Researcher: The target is a DUF4258 domain-containing protein from the Terrabacteria group.
Target sequence: MVKPIYFSTHARERMLLRGAIENEVIIAIRSGNWQPAKQGKFSARAQFDFSNQSPINQQFYAYKAVKSIFTDAPEKIVVVTVNVYYFN
Starting minibinder: VKEIIKQIKYILKNYSFKEAKKRLKELFKSYGVSRMSRKEKLEILQVLLDNTNFLDDDDMEDEIMEVFLKHWNAQ

A model of the two together, with the target as the first chain:
């Protein structure tokens, strides 16, 4: 059974503002390439084809990178925040 | 590209947020990041993403990354 992933209120607000989808964050975390972060947390990132307008500035970009900071508890993962970066 | 990566890591490890941002801005300008190849820009992006995990908050990370992305997206 796979450890469930939950999203904090802050993470959900960041996702809406910056254009991340839950599945993108889940893909990054499930990839298993975790880096250490502050206070015993972890980060995971992935790059995606995008070819669309960024919700931040309405300019077209070919790609985006989605990165999250999350806690890894014995029975669950909680996403604390999400960052999204757009580029060509 | 190895040298700019060493300097990015050093700056992010050894300076406060305000000073790191200022130094990175100058570094990206002096190395001409906007004129680098896509492969080189991707290497720098990955270094930045992996080395901003210890900033105080996600707004600070956004600010550092925007300094770099201005150079990338300026083509």
């Amino acid at each position: 059974m796979v450890k469930p992933i939950y999203f904090s209120t802050h993470a959900r607000e960041r996702m809406l503002l910056r254009g991340a989808i839950e599945n993108e964050v889940i893909i990054a975390i499930r990839s298993g390439n975790w880096q250490p972060a502050k206070q015993g947390k972890f980060s995971a990132r992935a790059q995606f084809d995008f070819s669309n307008q960024s919700p931040i500035n309405q300019q077209f970009y070919a790609y985006k990178a989605v990165k999250s900071i999350f806690t890894d508890a014995p029975e669950k993962i909680v996403v604390v925040t999400v960052n999204v970066y757009y580029f060509n | 590209v190895k040298e700019i990566i060493k300097q990015i890591k050093y700056i992010l490890k050894n300076y406060s947020f305000k000073e790191a941002k200022k130094r990175l801005k100058e570094l990206f300008k002096s190395y001409g990041v906007s004129r680098m190849s896509r492969k080189e820009k991707l290497e720098i992006l990955q270094v930045l993403l992996d080395n901003t995990n210890f900033l105080d908050d996600d707004d600070m990370e956004d600010e550092i990354m925007e300094v770099f992305l201005k150079h990338w997206n300026a083509q």
All structures here, and all verdicts on whether binding rises, falls or holds, are computed rather than measured.

The first trial makes the binder substitutions L45M, L49M and W72Y. Is that bad news for binding?

Modeller: No, predicted binding rises, and this becomes the incumbent. M45 keeps leucine's contact with target F87, while M49 adds target A65 to its neighbours R45 and Y85. Y72 lies against target F87 and N88, as tryptophan did, and adds a hydrogen bond to the N88 backbone. Flexible methionines may fit this surface better, but no single substitution can take the credit.

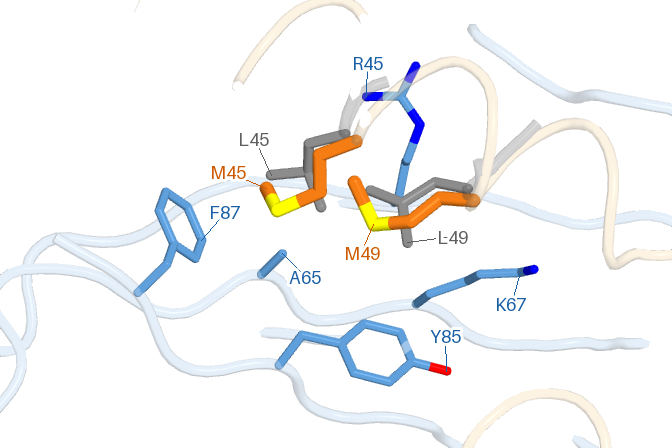
L49M and L45M near target R45, A65, K67, Y85 and F87, with old side chains gray, new ones orange and target residues blue. Dashes in these pictures mark polar contacts in a single prediction; the text counts only contacts that most of the models share.

Researcher: Would R38S, D58N and N73V compromise the binder's hold?

Modeller: Yes, the modelled hold is far weaker. S38 loses arginine's hydrogen bond to the target's N88 backbone, and V73 trades target Y61 for F87. N58 stays against target R14 but, being neutral, gives up the salt bridge, and also loses the bond to target H10. Any of these could contribute.

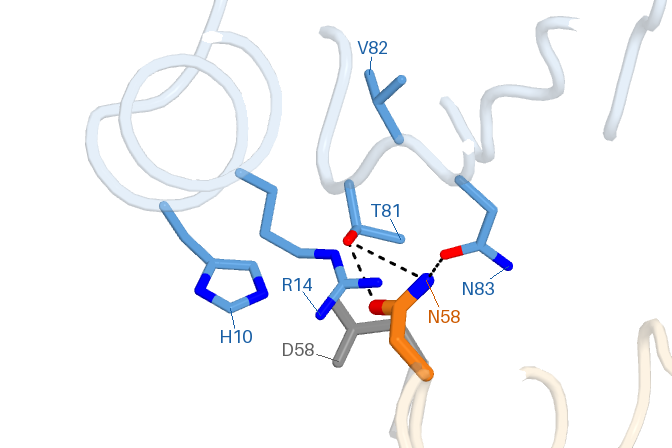
D58N beside target H10, R14, T81 and N83.

Researcher: Does Y72F improve recognition of the target?

Modeller: No, predicted recognition is about the same, so tyrosine stays. Phenylalanine keeps the contact with target F87 but loses N88, hydrogen bond included. The hydroxyl therefore seems dispensable.

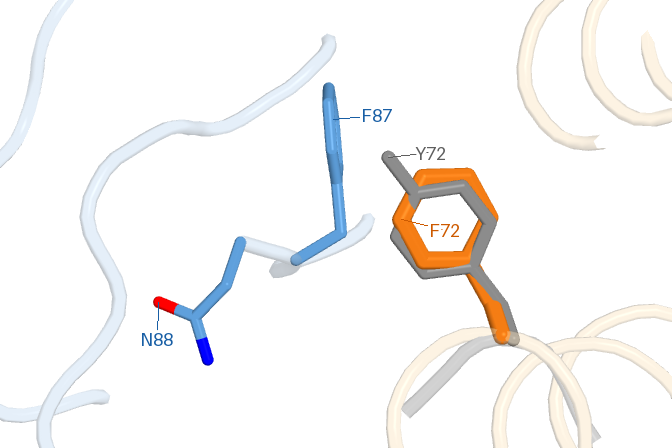
Y72F beside target F87 and N88.

Researcher: Rank F54Y against the incumbent. Which binds more strongly?

Modeller: They look equivalent in the predictions, and F54 stays. Phenylalanine rests on target P36, A37 and K38, whereas tyrosine only grazes them, and binder N53 loses its backbone bond to K38. The contacts don't explain why this costs so little.

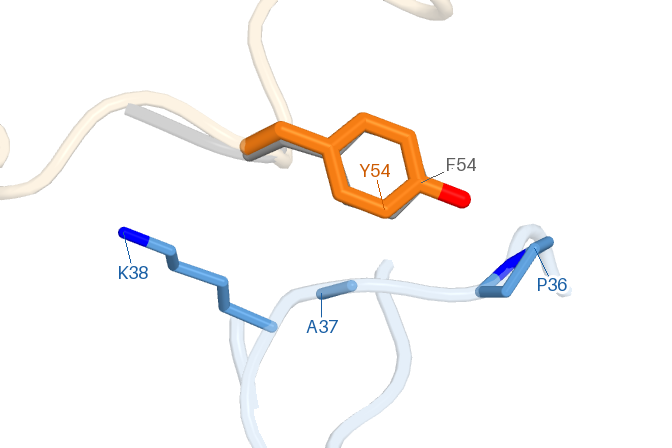
F54Y beside target P36, A37 and K38.

Researcher: Does binding survive F54H, L69Q and Y72E intact?

Modeller: No, it is predicted to weaken greatly, and the binder cannot be placed reliably. In the incumbent, these positions cover the target's P36 to K38 stretch, Y85 and F87. Making them all more polar plausibly removes too much hydrophobic contact.

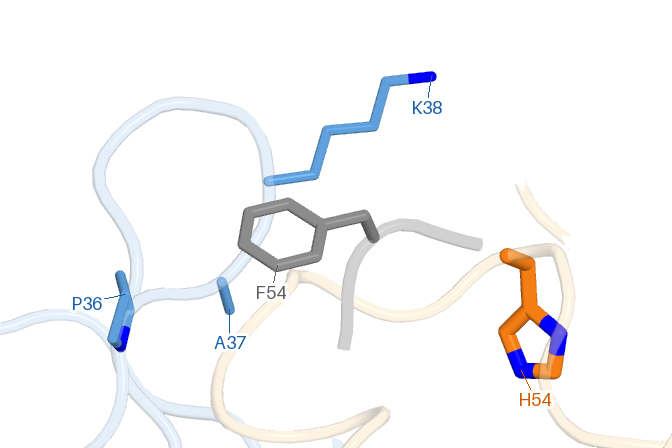
F54H laid onto the incumbent's pose, near target P36, A37 and K38.

Researcher: Are M49R, F54H and E61G bad news together?

Modeller: Yes, predicted binding suffers badly, again with no trustworthy pose. Arginine would put a positive charge where M49 sits by target R45 and K67. Glycine removes the salt bridge to K67 and may loosen the binder's fourth helix. F54H appears in both unplaced variants, but is never tested alone.

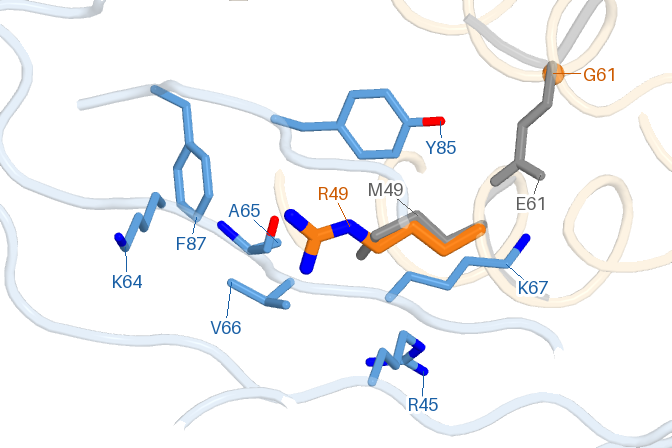
M49R and E61G laid onto the incumbent's pose, near target R45, A65, K67, Y85 and F87.

Researcher: Would R38Q with Q46F loosen the hold?

Modeller: Unlikely. The computed hold tightens, and this is the new incumbent. Q38 preserves the hydrogen bond to the target's N88 backbone, so that bond needs no positive charge. F46 keeps glutamine's contact with target R45 and extends to Q47, while binder M49 now also touches target K67. An aromatic ring can lie well against arginine, though the pair's effects can't be separated.

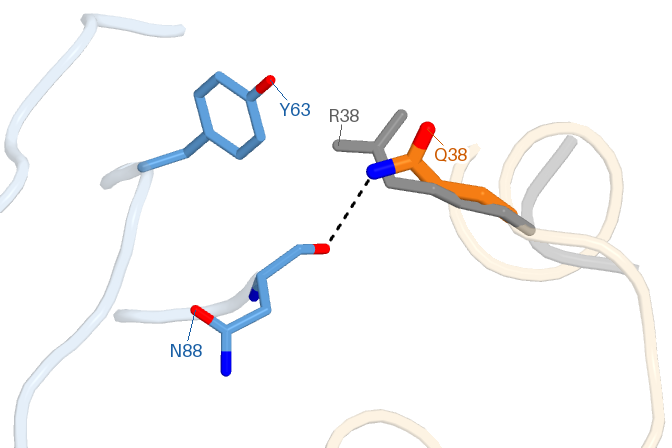
R38Q near target Y63 and N88.

Researcher: Do L55W and D58N give better recognition?

Modeller: No, predicted recognition worsens. L55 only brushed target K38, and tryptophan finds no lasting partner. N58 hydrogen-bonds to target H10, T81 and N83 but again lacks the R14 salt bridge. That points to the charge, although W55 or the loss of binder N53's backbone bond to K38 could also matter.

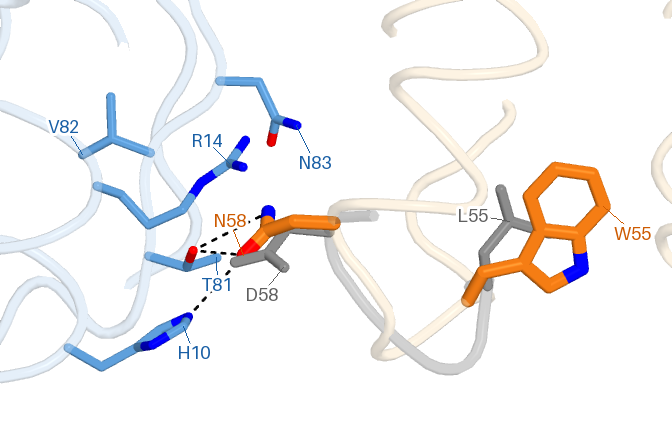
D58N and L55W, with target H10, R14, T81 and N83.

Researcher: Which ranks higher, the incumbent or a variant with L69A and Y72W?

Modeller: The incumbent is expected to bind far more strongly. Alanine falls short of target Y85, which leucine covered, and W72 keeps target F87 but loses N88. Binder D59 also loses its salt bridge to target R14. Since Y72F shed N88 harmlessly, I suspect the uncovered Y85, though tryptophan's bulk may contribute.

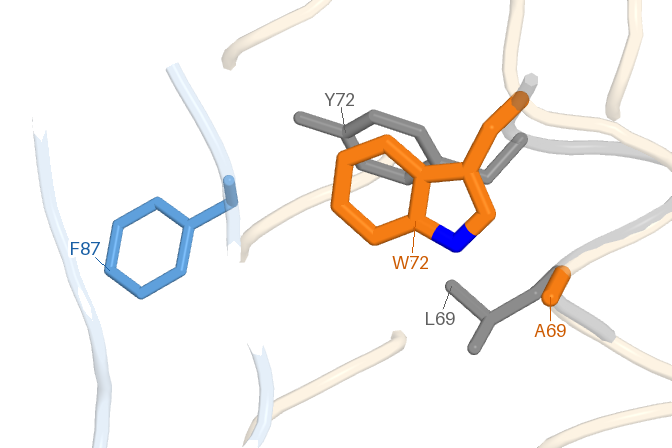
Y72W and L69A near target F87, with the old binder laid onto the new pose.

Researcher: Does binding come through F46Y, D58P and Y72H intact?

Modeller: No, it drops sharply in the prediction. Y46 stays on target R45 and hydrogen-bonds to Q47, and H72 keeps target F87 and the N88 backbone bond. Proline, however, loses aspartate's side-chain bonds to target H10, R14 and T81, and binder D56 loses its salt bridge to target K38. Those polar losses are a likely cause.

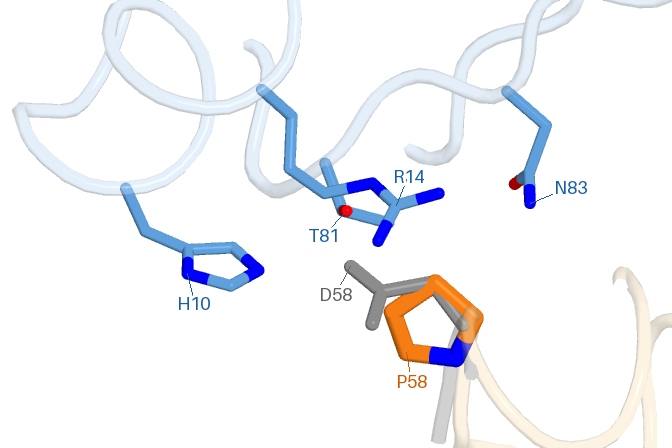
D58P beside target H10, R14, T81 and N83.

Researcher: Is the combination of L42F, D58V and E61D bad news?

Modeller: Yes, modelled binding is far worse. F42 adds target Y63 to leucine's contact with F87, but V58 retains only a contact with target T81. The shorter D61 keeps the salt bridge to target K67 while losing N83 and Y85, and binder F54 lifts off the target. Valine seems a poor match for the polar site around target R14, though it shares the blame.

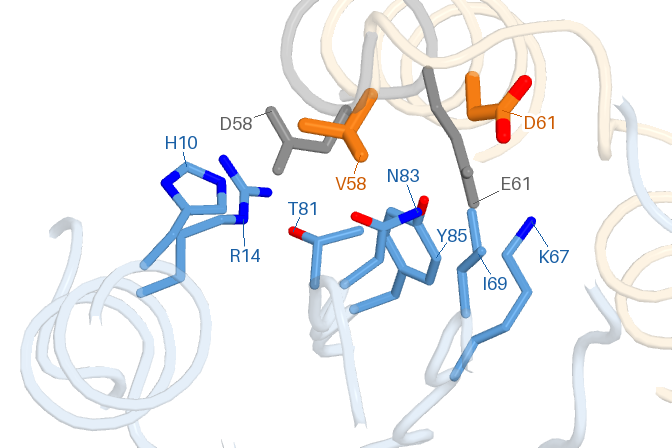
D58V and E61D near target H10, R14, K67, T81, N83 and Y85.

Researcher: Would N53W compromise the hold?

Modeller: Yes, the predicted hold weakens. From the binder's loop, asparagine hydrogen-bonds to target S43 and K67 and to the backbones of P36 and K38. Tryptophan merely lies against target P36 to K38, and binder F54 loses P36 and A37. Bulk apparently can't replace a small amide's network here.

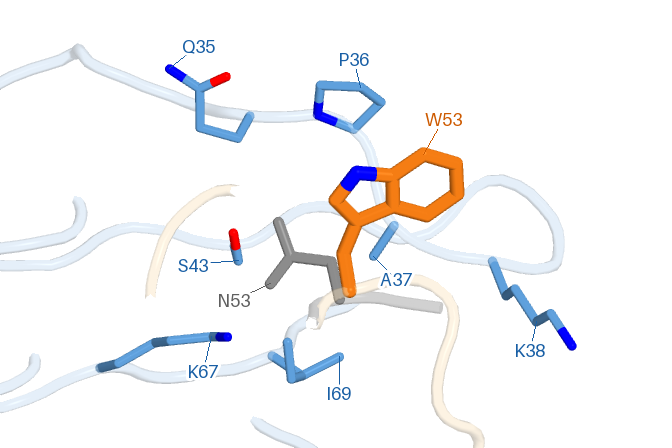
N53W among target P36, A37, K38, S43 and K67.

Researcher: Do M45F, E61T and Y72M improve recognition?

Modeller: No, computed recognition declines. F45 reaches target A65 and Y85 as well as F87, and M72 keeps only F87. T61 loses target K67 and hardly meets N83 or Y85. Binder D58 and D62 also lose bonds to target N83, and D59 its bridge to R14. The larger ring, or a branched threonine in a helix, might disturb the fit.

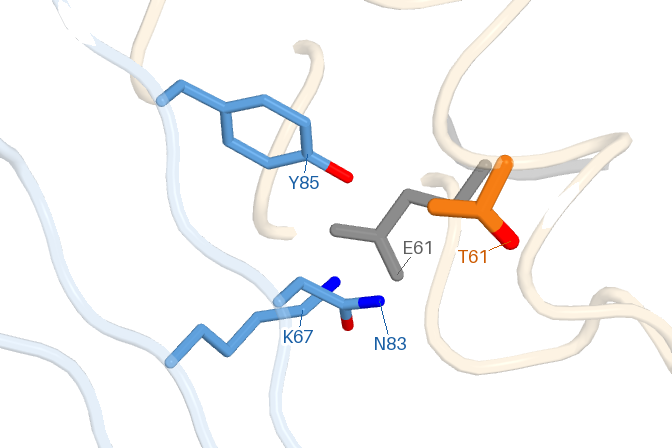
E61T near target K67, N83 and Y85.

Researcher: How does Y72M alone rank against the incumbent?

Modeller: Their predicted binding is about equal, so Y72 remains. Like phenylalanine, methionine gives up target N88 but still covers F87, so a ring seems unnecessary. The previous trial's decline therefore more likely involves M45F or E61T.

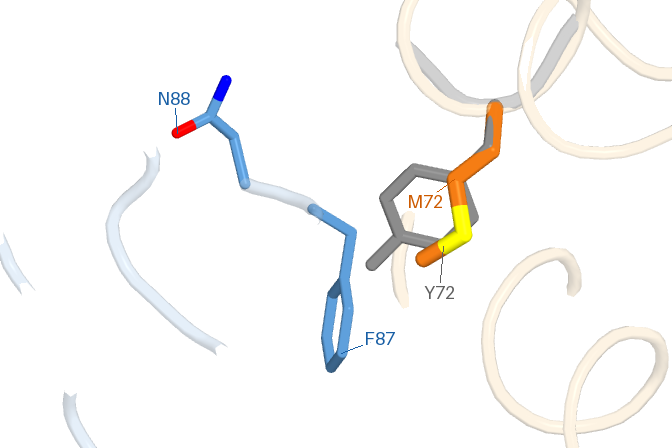
Y72M beside target F87 and N88.

Researcher: Does binding survive L69K intact?

Modeller: No, it is predicted to weaken. Leucine sits against target Y85, while lysine scarcely reaches it, and contacts elsewhere reshuffle. This single substitution suggests that Y85 wants a nonpolar neighbour, which fits the losses in the trials containing L69Q and L69A.

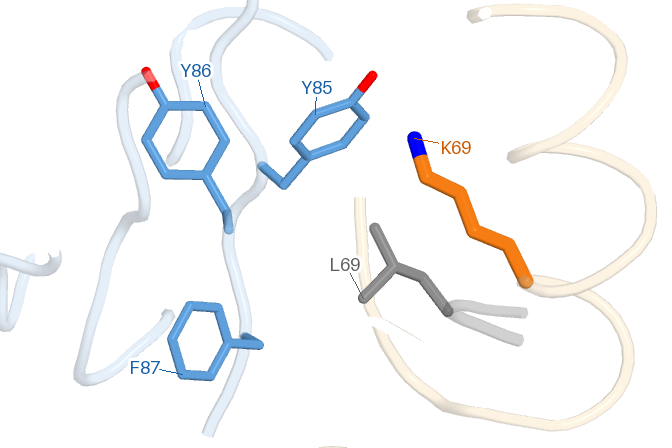
L69K near target Y85, Y86 and F87.

Researcher: Is E61A bad news for binding?

Modeller: No, predicted binding rises, and it becomes the incumbent. Alanine gives up the salt bridge to target K67 and the hydrogen bond to Y85, and only skims N83 and Y85. Binder N53 gains a contact with target I69, hardly a full explanation. Perhaps glutamate was costly to bury, and alanine favours the helix more than glycine, aspartate or threonine, which appeared only alongside other substitutions.

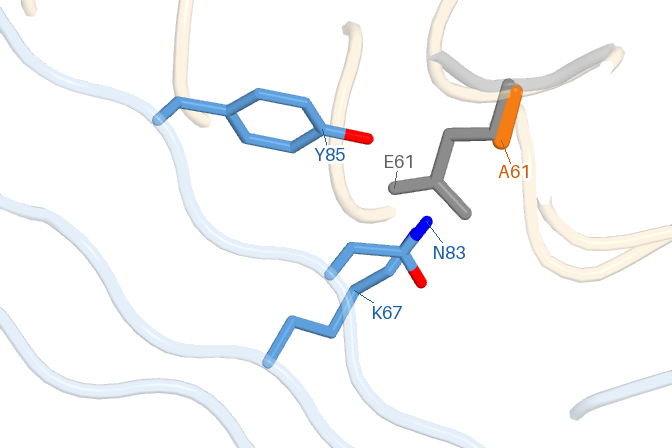
E61A near target K67, N83 and Y85.

Researcher: Which design is best overall?

Modeller: This incumbent, carrying R38Q, L45M, Q46F, L49M, E61A and W72Y. It is predicted to bind far better than the start, with a confidently modelled interface.
Final sequence: VKEIIKQIKYILKNYSFKEAKKRLKELFKSYGVSRMSQKEKLEIMFVLMDNTNFLDDDDMADEIMEVFLKHYNAQ

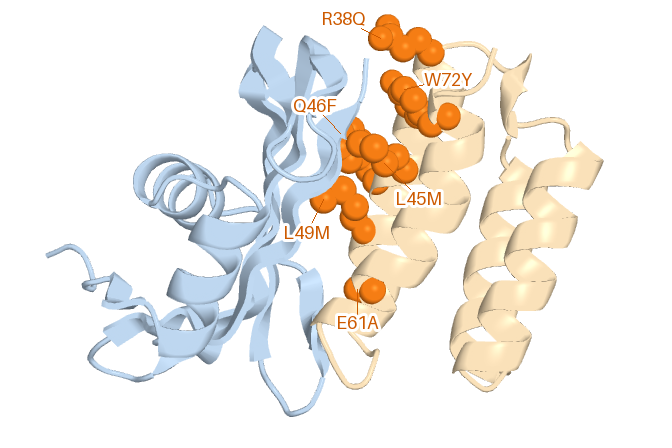
The final complex, with the target pale blue, the binder pale orange and side chains that differ from the start as orange spheres.

Researcher: What does this target want from a binder?

Modeller: The predictions favour nonpolar cover for target Y85 and F87, supplied by binder L42, M45, M49, M65, L69 and position 72, where tyrosine, phenylalanine and methionine all serve. Binder F46 against target R45 and Q38 bonded to the N88 backbone are favoured as a pair. The binder's loop does best with the hydrogen-bonding N53, and accepts phenylalanine or tyrosine at 54.

Binder D58, D59 and D62 meet the positive patch of target R14 and R18. Every variant replacing D58 fares worse, though always with other substitutions present. The predictions argue against lysine at binder position 69, tryptophan at 53, and making several hydrophobic contacts polar at once. Yet not every salt bridge is worth keeping: at binder position 61, they favour a small alanine over glutamate.